User: What surface does this nanobody cover on its target, an ABM domain-containing protein from Ktedonobacterales?

Target: MNITKVQYTVRAEYAAQNKANIDRVVSELRALQRTDLQYSVFVQDDGKTFIHLPRFASKEAEEVFSSLESFKTFVSELQASQPEVPPQAVHLSIVASTNDMLS

Starting nanobody: QVQLVESGGGLVQAGGSLRLSCAASGSTFGLGPMGWYRQAPGKQREVVATSDPGGITDYADSVKGRFTISRDNDKNTVDLQMNNLKPEDTADYYCRATIYFGDAFKLIYWGQGTQVTVSS

Predicted structure:
């Protein structure tokens, strides 16, 4: 199973809105009650550099995530905010995990 | 946001031809692969043909040699020329587009679909 790390840096004045939009994405995902995807988002100590770790057990799970209206809104508004550092992906392979989905 | 509008569906006799067209409009920066999918009654949606921005195409085995996908990067359109149509090609046909922001966030958009009916 492959993991994608997505990292970007927003403008400081956009950070609160970015968090609010992420909260809406997480709320929509929780409402789906799926067990075949995980989505974790972190912010660095600067308060404005965000790291997303989406994980999908299948292509179907990824397509569900990529089709969410809240996710489309999050991406559209992030793009319009003109981030200081645009989103960049790093593809990762799992070495080990205690989470069965990640193995 | 992106809107996908399909056109060109209809009723055609077996052996005939149809041309489907899909236009992407709105915020199309980062537009990636576009393609045609189809869903017959009682079946799962399946890929028919895809085209990426660089001109690489791919086809389902069942349509190779009969269908041709073509893409216009200036108009953000993808067309499907369907020749030698068979009754088993009867389905709802859907345009699908992928949008990327950076090389990282991936969004998937679907059109509303256009019906193709091939009578024997």
């Amino acid at each position: 199973m492959n993991i994608t790390k997505v990292q970007y840096t927003v403008r400081a004045e956009y950070a609160a809105q970015n968090k609010a939009n992420i909260d809406r994405v997480v709320s929509e995902l929780r409402a789906l009650q799926r067990t075949d995807l995980q989505y974790s988002v972190f912010v660095q100590d600067d308060g404005k550099t965000f790291i997303h770790l989406p994980r999908f057990a299948s292509k179907e799970a990824e397509e569900v995530f990529s089709s969410l209206e809240s996710f489309k809104t999050f991406v559209s508004e992030l793009q319009a905010s003109q981030p200081e550092v645009p989103p960049q992906a790093v593809h990762l392979s799992i070495v080990a995990s205690t989470n069965d989905m990640l193995s | 946001q992106v809107q996908l509008v399909e056109s060109g569906g209809g009723l055609v006799q077996a052996g005939g031809s149809l041309r489907l067209s899909c236009a992407a409009s709105g915020s199309t920066f980062g537009l990636g692969p576009m393609g045609w999918y189809r869903q017959a009654p009682g079946k799962q949606r399946e890929v028919v043909a895809t085209s990426d921005p660089g001109g690489i195409t791919d086809y389902a085995d069942s349509v190779k040699g009969r269908f041709t996908i073509s893409r216009d990067n200036d108009k953000n359109t993808v067309d499907l020329q369907m020749n030698n149509l068979k009754p088993e090609d009867t389905a709802d046909y859907y345009c699908r587009a992928t949008i990327y922001f950076g090389d990282a966030f991936k969004l998937i958009y679907w059109g509303q679909g256009t019906q193709v009916t091939v009578s024997s």

Reply: Its CDR3 loop lies across the target's helical residues from Glu62 to Gln79, a loop bearing Pro83 and Pro87, and strand residues including Val6 and Tyr8. Numbering is sequential along each chain, with no antibody scheme. All structures and outcomes here are computed, and none is measured.

User: The first round puts tyrosine in place of the binder's Phe29, in CDR1, and Phe101, in CDR3. The former grazes the target's Gln79; the latter rests on Val75, Leu78, Gln79, Pro83 and Pro87. Does this impair binding?

Reply: No, predicted binding improves, and both replacements stay. Tyr101 keeps those partners except Pro83, and Tyr29 still grazes Gln79. The contacts don't explain the gain.

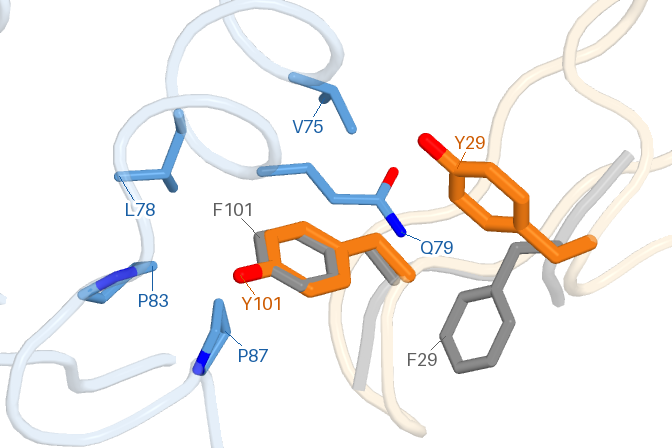
Tyrosines at binder positions 29 and 101 near Val75, Leu78, Gln79 and Pro87, with old side chains gray, new ones orange and target residues blue. Here and below, any dashes link polar atoms that lie close in one sampled model; a bond that most other predictions lack is treated as absent in the text.

User: Is glutamate in place of Asp103, with leucine in place of Tyr109, bad news? The old residues brush the target's Ala89 and lie against Lys72, respectively.

Reply: Yes, bad news in the predictions. Glu103 barely reaches the target and Leu109 still meets Lys72, but the binder's Ile108 loses its backbone hydrogen bond to that lysine, which may be the cost.

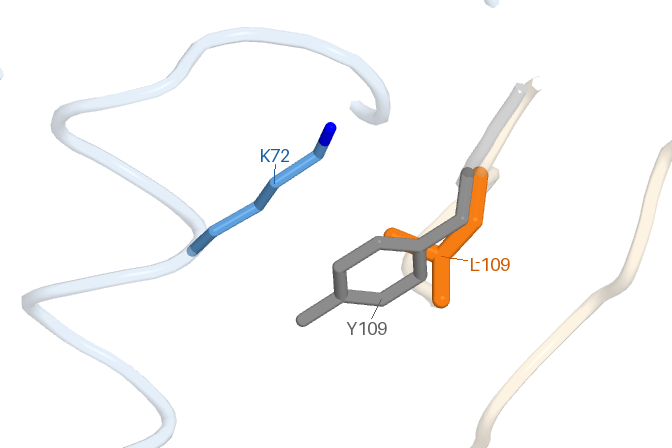
Leucine in place of Tyr109, beside the target's Lys72.

User: Would phenylalanine in place of Tyr29, Ile99 and Tyr101 make binding worse or better? Ile99 has no steady contact, and both tyrosines are near the target's Gln79.

Reply: Much worse, as modelled. Phe101 moves to the target's Val6, Tyr8, Phe71 and Phe74, Phe29 takes over its former patch, and Phe99 meets Gln79. This is the starting sequence plus Phe99, so that residue seems to upset the arrangement in this setting.

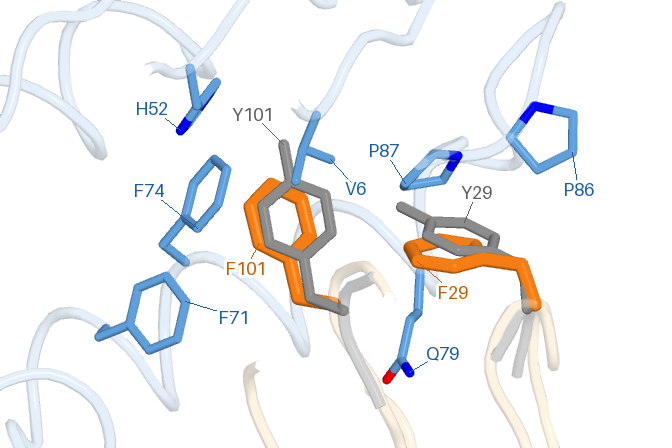
Phenylalanines at 29 and 101 near the target's Val6, Phe71, Gln79 and Pro87, with the old binder laid onto the new pose.

User: Suppose leucine goes in place of Tyr101, which covers the target's Val75 and Leu78, and aspartate in place of Lys106, whose backbone bonds to Ser66. An upgrade?

Reply: No, a large predicted downgrade. The backbone bond survives, but Leu101 only skims Val75 and Gln79. Lost packing may hurt, as may a negative charge near the target's Glu62.

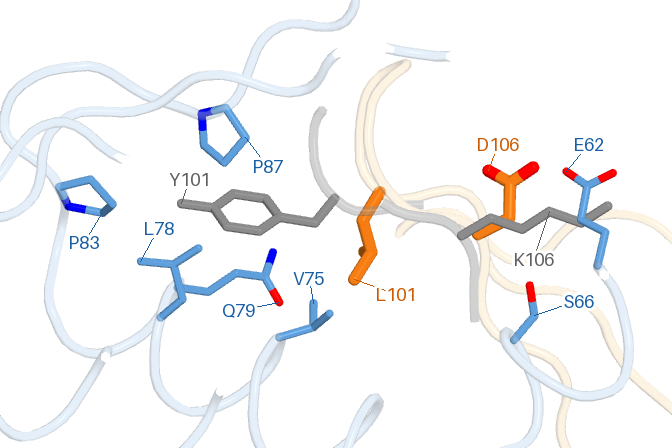
Leucine at 101 and aspartate at 106, with the target's Glu62, Ser66, Val75 and Gln79.

User: Claim: glutamine in place of Tyr29, with tyrosine in place of Leu107, beats the best design so far. Tyr29 grazes the target's Gln79; Leu107 sits against Phe71, Lys72 and Val75. Agree?

Reply: Disagree; it is predicted to bind worse. Both positions keep their partners, and the binder's Asp103 even gains a hydrogen bond to the target's Ala89 backbone, so the cause is unclear.

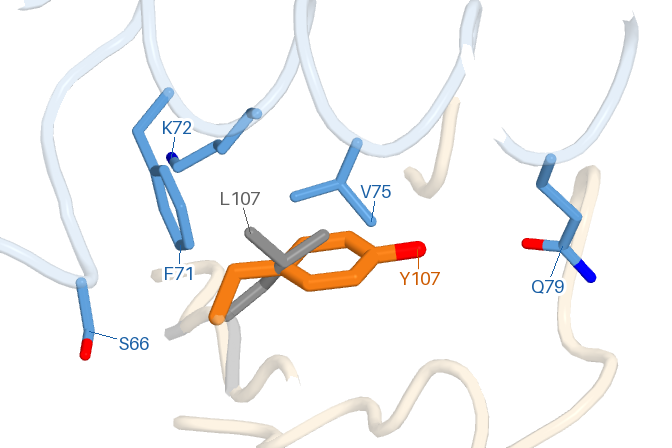
Tyrosine in place of Leu107, by the target's Phe71, Lys72 and Val75.

User: What is the impact of lysine in place of Gly102, which has no steady partner, and arginine in place of Lys106, bonded through its backbone to the target's Ser66?

Reply: Positive, by prediction, and both are carried forward. Lys102 reaches the target's Pro86, while Arg106 keeps the backbone bond and adds a salt bridge to Glu62. Either could help, and arginine's broad charged tip suits an acidic neighbour.

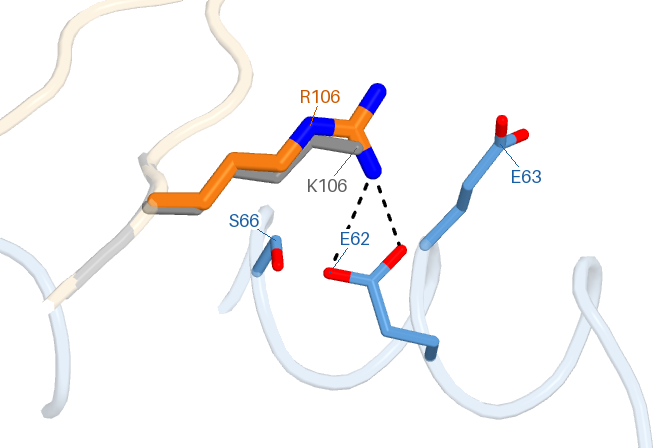
Arginine in place of Lys106, with the target's Glu62, Glu63 and Ser66.

User: Does tryptophan in place of Tyr29, with phenylalanine in place of Tyr109, impair binding? Those tyrosines graze the target's Gln79 and lean on Lys72, respectively.

Reply: No, computed binding is about the same, and neither is adopted. Trp29 sits more fully on Gln79 and Phe109 stays on Lys72, suggesting that the hydroxyl at 109 is dispensable.

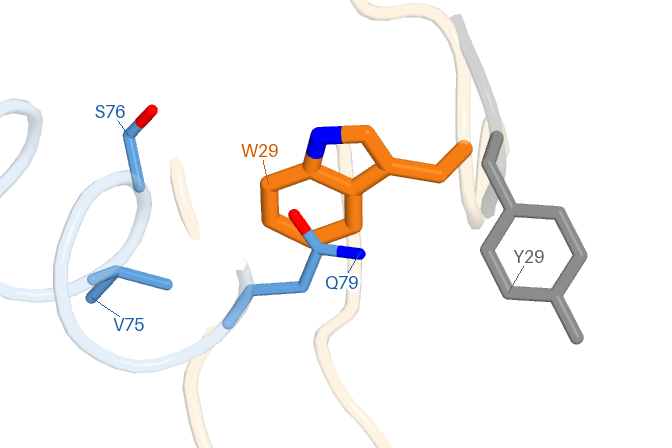
Tryptophan in place of Tyr29, near the target's Val75, Ser76 and Gln79.

User: Is arginine in place of Tyr101, with serine in place of Ala104, bad news? Tyr101 covers the target's Val75, Leu78, Gln79 and Pro87; Ala104 touches Val6 and Pro87.

Reply: Yes, very bad news for predicted binding, with no reliable placement of the binder. Both replacements bring polar groups to a largely hydrophobic surface, a plausible cause.

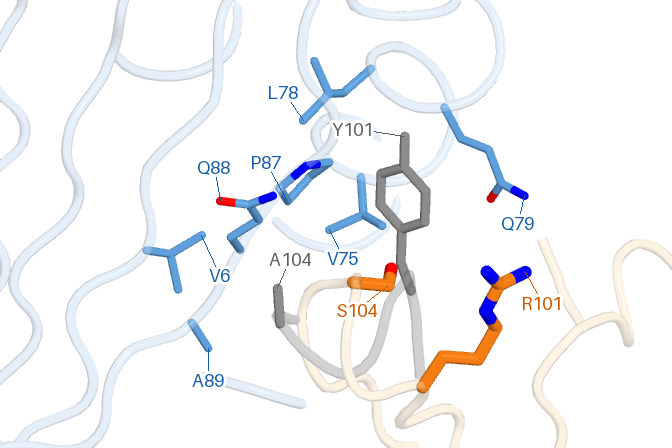
Arginine at 101 and serine at 104, laid onto the earlier pose near the target's Val6, Val75 and Pro87.

User: Would proline in place of that same Ala104, with phenylalanine in place of Tyr109 on the target's Lys72, be worse or better?

Reply: Far worse in the predictions, again without a trustworthy pose. Phe109 appears harmless alongside Trp29, so suspicion falls on proline, whose rigid backbone may distort the loop.

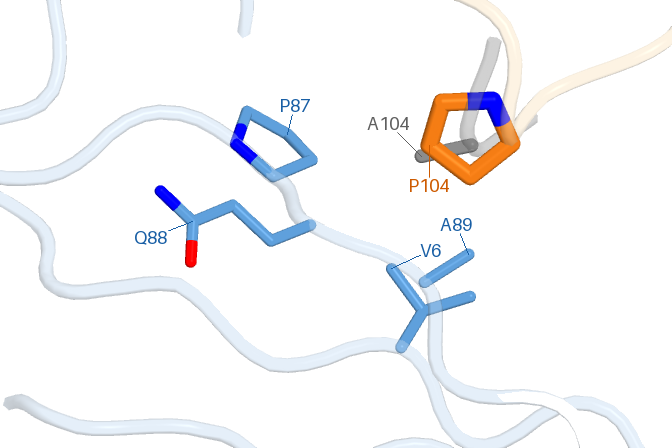
Proline in place of Ala104, with the target's Val6, Pro87, Gln88 and Ala89.

User: Take phenylalanine in place of Ile99, valine in place of Tyr101 and tryptophan in place of Lys102. Ile99 has no steady contact, Tyr101 spans the target's Val75 to Pro87, and Lys102 touches Pro86. An upgrade?

Reply: Yes, a predicted upgrade, and all three join the best design so far. Trp102 spreads over the target's Leu78, Gln79, Pro83, Pro86 and Pro87, Val101 keeps only Val75, and Phe99 makes no lasting contact. Aromatic rings stack well on prolines, and the small valine probably leaves room for this one.

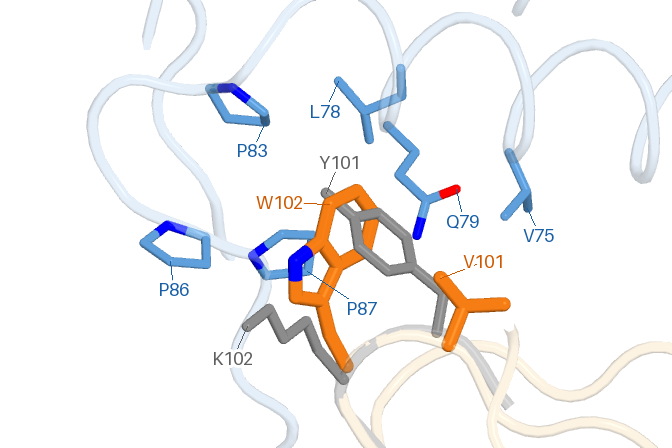
Tryptophan at 102 and valine at 101, by the target's Val75, Leu78, Pro83, Pro86 and Pro87.

User: Claim: asparagine in place of Arg96, leucine in place of Ala104 and serine in place of Ile108 make a better binder. Arg96 forms a salt bridge with the target's Glu63, Ala104 touches Val6 and Pro87, and Ile108 lies on Glu63 and Ser66. Agree?

Reply: Disagree; modelled binding is far worse. Leu104 touches more of the target and Ser108 hydrogen-bonds to Glu63, but the binder loses salt bridges at both 96 and 106. The new contacts apparently cannot replace those charge pairs.

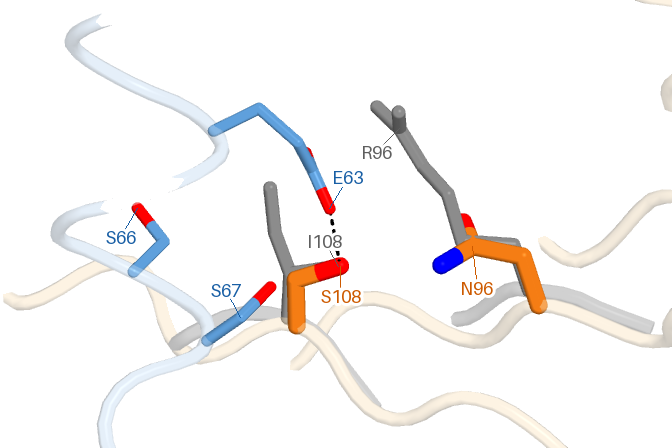
Serine at 108 and asparagine at 96, near the target's Glu63, Ser66 and Ser67.

User: How would you describe glutamate in place of Asp103, tyrosine in place of Phe105 and aspartate in place of Leu107? Asp103 brushes the target's Ala89, Phe105 nestles among Val6, Phe71, Phe74, Val75, Leu78 and Pro87, and Leu107 meets Phe71, Lys72 and Val75.

Reply: Strongly negative, by prediction, and no dependable pose emerges. Burying a hydroxyl and a charge against hydrophobic residues is likely costly.

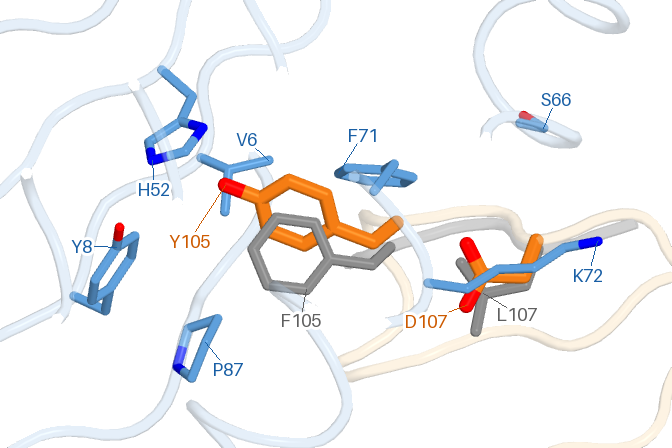
Tyrosine at 105 and aspartate at 107, laid onto the earlier pose near the target's Val6, Tyr8, Phe71 and Lys72.

User: Does tyrosine in place of Phe105 in that pocket impair binding when joined by phenylalanine in place of Leu107 and serine in place of Tyr109? The latter two share the target's Lys72.

Reply: Yes, predicted binding is badly impaired. Tyr105 loses the target's Phe74 and Leu78, Phe107 loses Val75, and Ser109 hardly reaches Lys72. Packing thins at all three, so the blame may be shared.

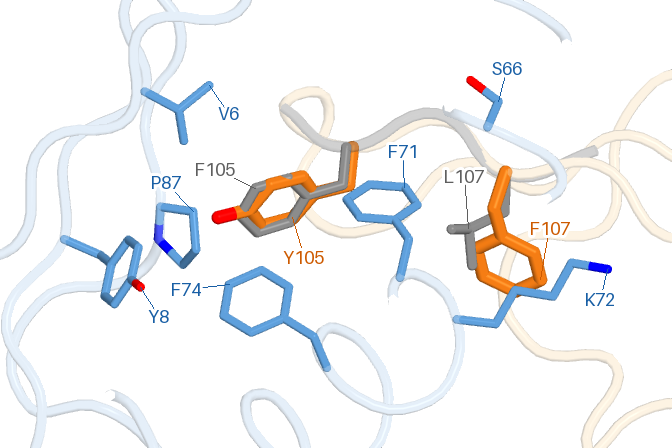
Tyrosine at 105 and phenylalanine at 107, with the target's Val6, Phe71, Lys72 and Phe74.

User: Is leucine in place of Trp102, on the target's prolines, with tryptophan in place of the pocket's Phe105, bad news?

Reply: Yes, the predictions say so. Trp105 adds the target's Tyr8 and His52, but Leu102 retains only Gln79 and Pro87. The uncovered prolines may outweigh the gain, or tryptophan may crowd the pocket.

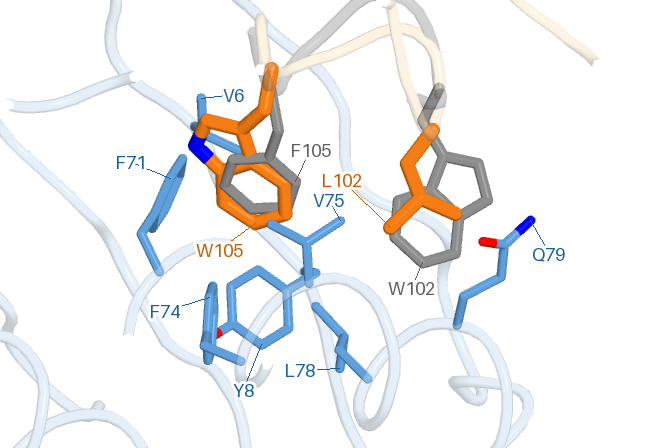
Tryptophan at 105 and leucine at 102, near the target's Val6, Tyr8, Phe71, Leu78 and Gln79.

User: Would proline in place of Tyr29 and valine in place of both Ile108 and Tyr109 be worse or better? They currently touch the target's Gln79, Glu63 and Ser66, and Lys72, respectively.

Reply: Worse, as computed. Val108 preserves the contacts, including backbone bonds to Ser66 and Lys72, but Pro29 and Val109 only skim their partners, and the binder's Arg106 loses its bridge to the target's Glu62. Those losses probably add up.

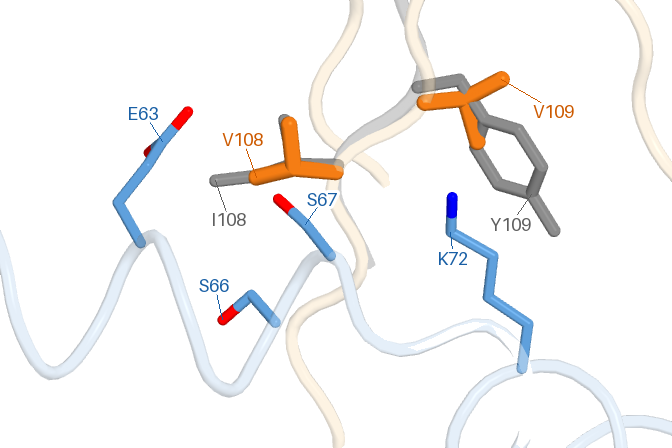
Valines at 108 and 109, with the target's Glu63, Ser66, Ser67 and Lys72.

User: Suppose serine goes in place of Tyr29, arginine in place of Tyr100 and glutamate in place of Asp103. Tyr29 rests on the target's Gln79, Tyr100 has no steady partner, and Asp103 brushes Ala89. An upgrade?

Reply: No, a predicted downgrade. Ser29 lets go of Gln79, and the other two gain nothing. Losing the ring at 29 is one possible reason.

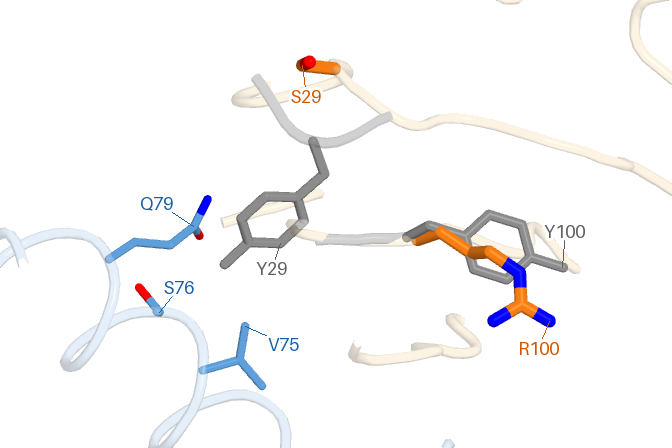
Serine at 29 and arginine at 100, near the target's Val75, Ser76 and Gln79.

User: Claim: tryptophan in place of Tyr29, on the target's Gln79, with valine in place of Phe105, in the pocket, binds better. Agree?

Reply: Disagree; expected binding is worse. Trp29 gains a hydrogen bond to Gln79, but Val105 touches only the target's Phe71. The binder's Trp102 shifts from Pro83 and Pro86 toward Val6 and Val75, as though filling the vacancy.

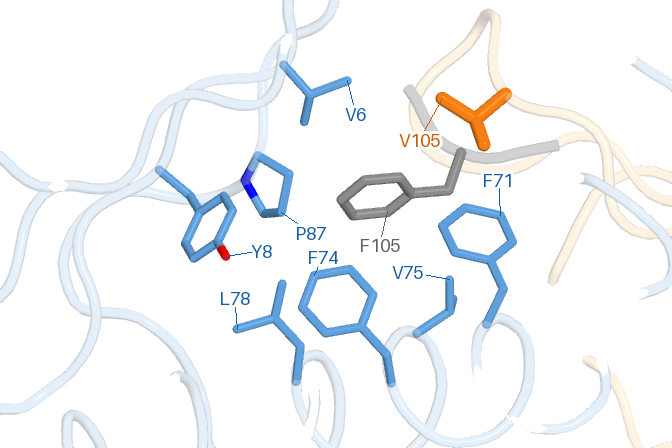
Valine in place of Phe105, among the target's Val6, Phe71, Phe74 and Leu78.

User: What is the impact of phenylalanine in place of Arg96, proline in place of Arg106 and leucine in place of Tyr109? Both arginines pair with the target's Glu63, Arg106 also with Glu62, and Tyr109 leans on Lys72.

Reply: Strongly negative in the predictions. The binder sits differently, with Pro106 on the target's Val75 and the other two out of steady contact. Removing the salt bridges probably unanchors it.

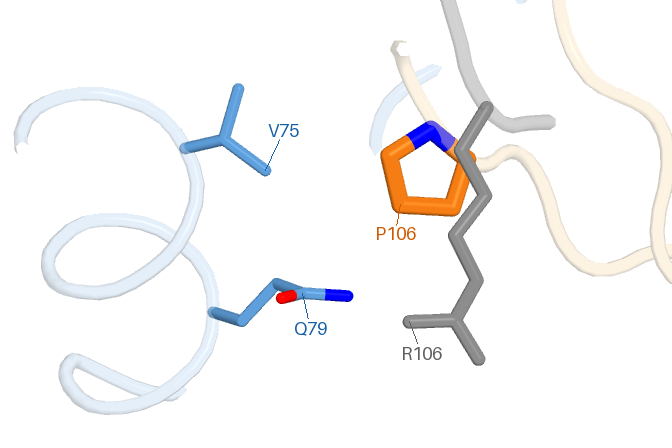
Proline in place of Arg106 near the target's Val75 and Gln79, with the old binder laid onto the new pose.

User: Which design is best overall?

Reply: The one from round ten, with Tyr29, Phe99, Val101, Trp102 and Arg106. Its interface is confidently modelled, and it is predicted to bind far better than the starting nanobody.

Final sequence: QVQLVESGGGLVQAGGSLRLSCAASGSTYGLGPMGWYRQAPGKQREVVATSDPGGITDYADSVKGRFTISRDNDKNTVDLQMNNLKPEDTADYYCRATFYVWDAFRLIYWGQGTQVTVSS

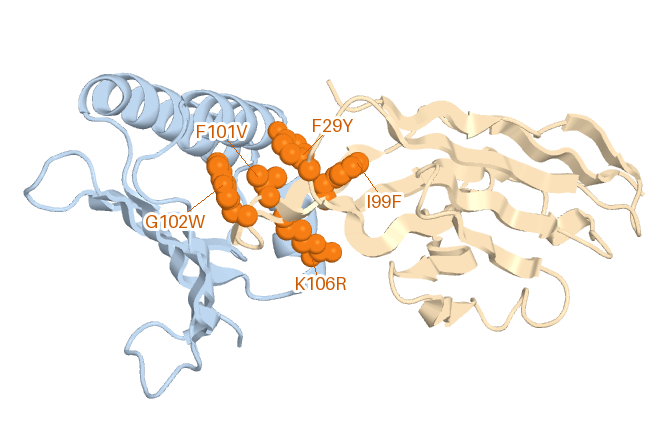
The final complex, target pale blue and binder pale orange, with side chains that differ from the start as orange spheres.

User: What does this target want from a binder?

Reply: The predictions favor a hydrophobic CDR3 core: phenylalanine at 105 among the target's Val6, Phe71 and Phe74, tryptophan at 102 over its prolines with a small valine at 101, alanine at 104 and leucine at 107. They favor arginines at 96 and 106 facing the target's Glu62 and Glu63, backbone bonds from 108 to Ser66 and Lys72, and aromatic rings at 29 and 109 against Gln79 and Lys72.

Most replacements come in groups, so individual roles are inferred. Still, the predictions argue against polar or charged groups in the core, proline at 104 or 106, resizing Phe105, and giving up the salt bridges.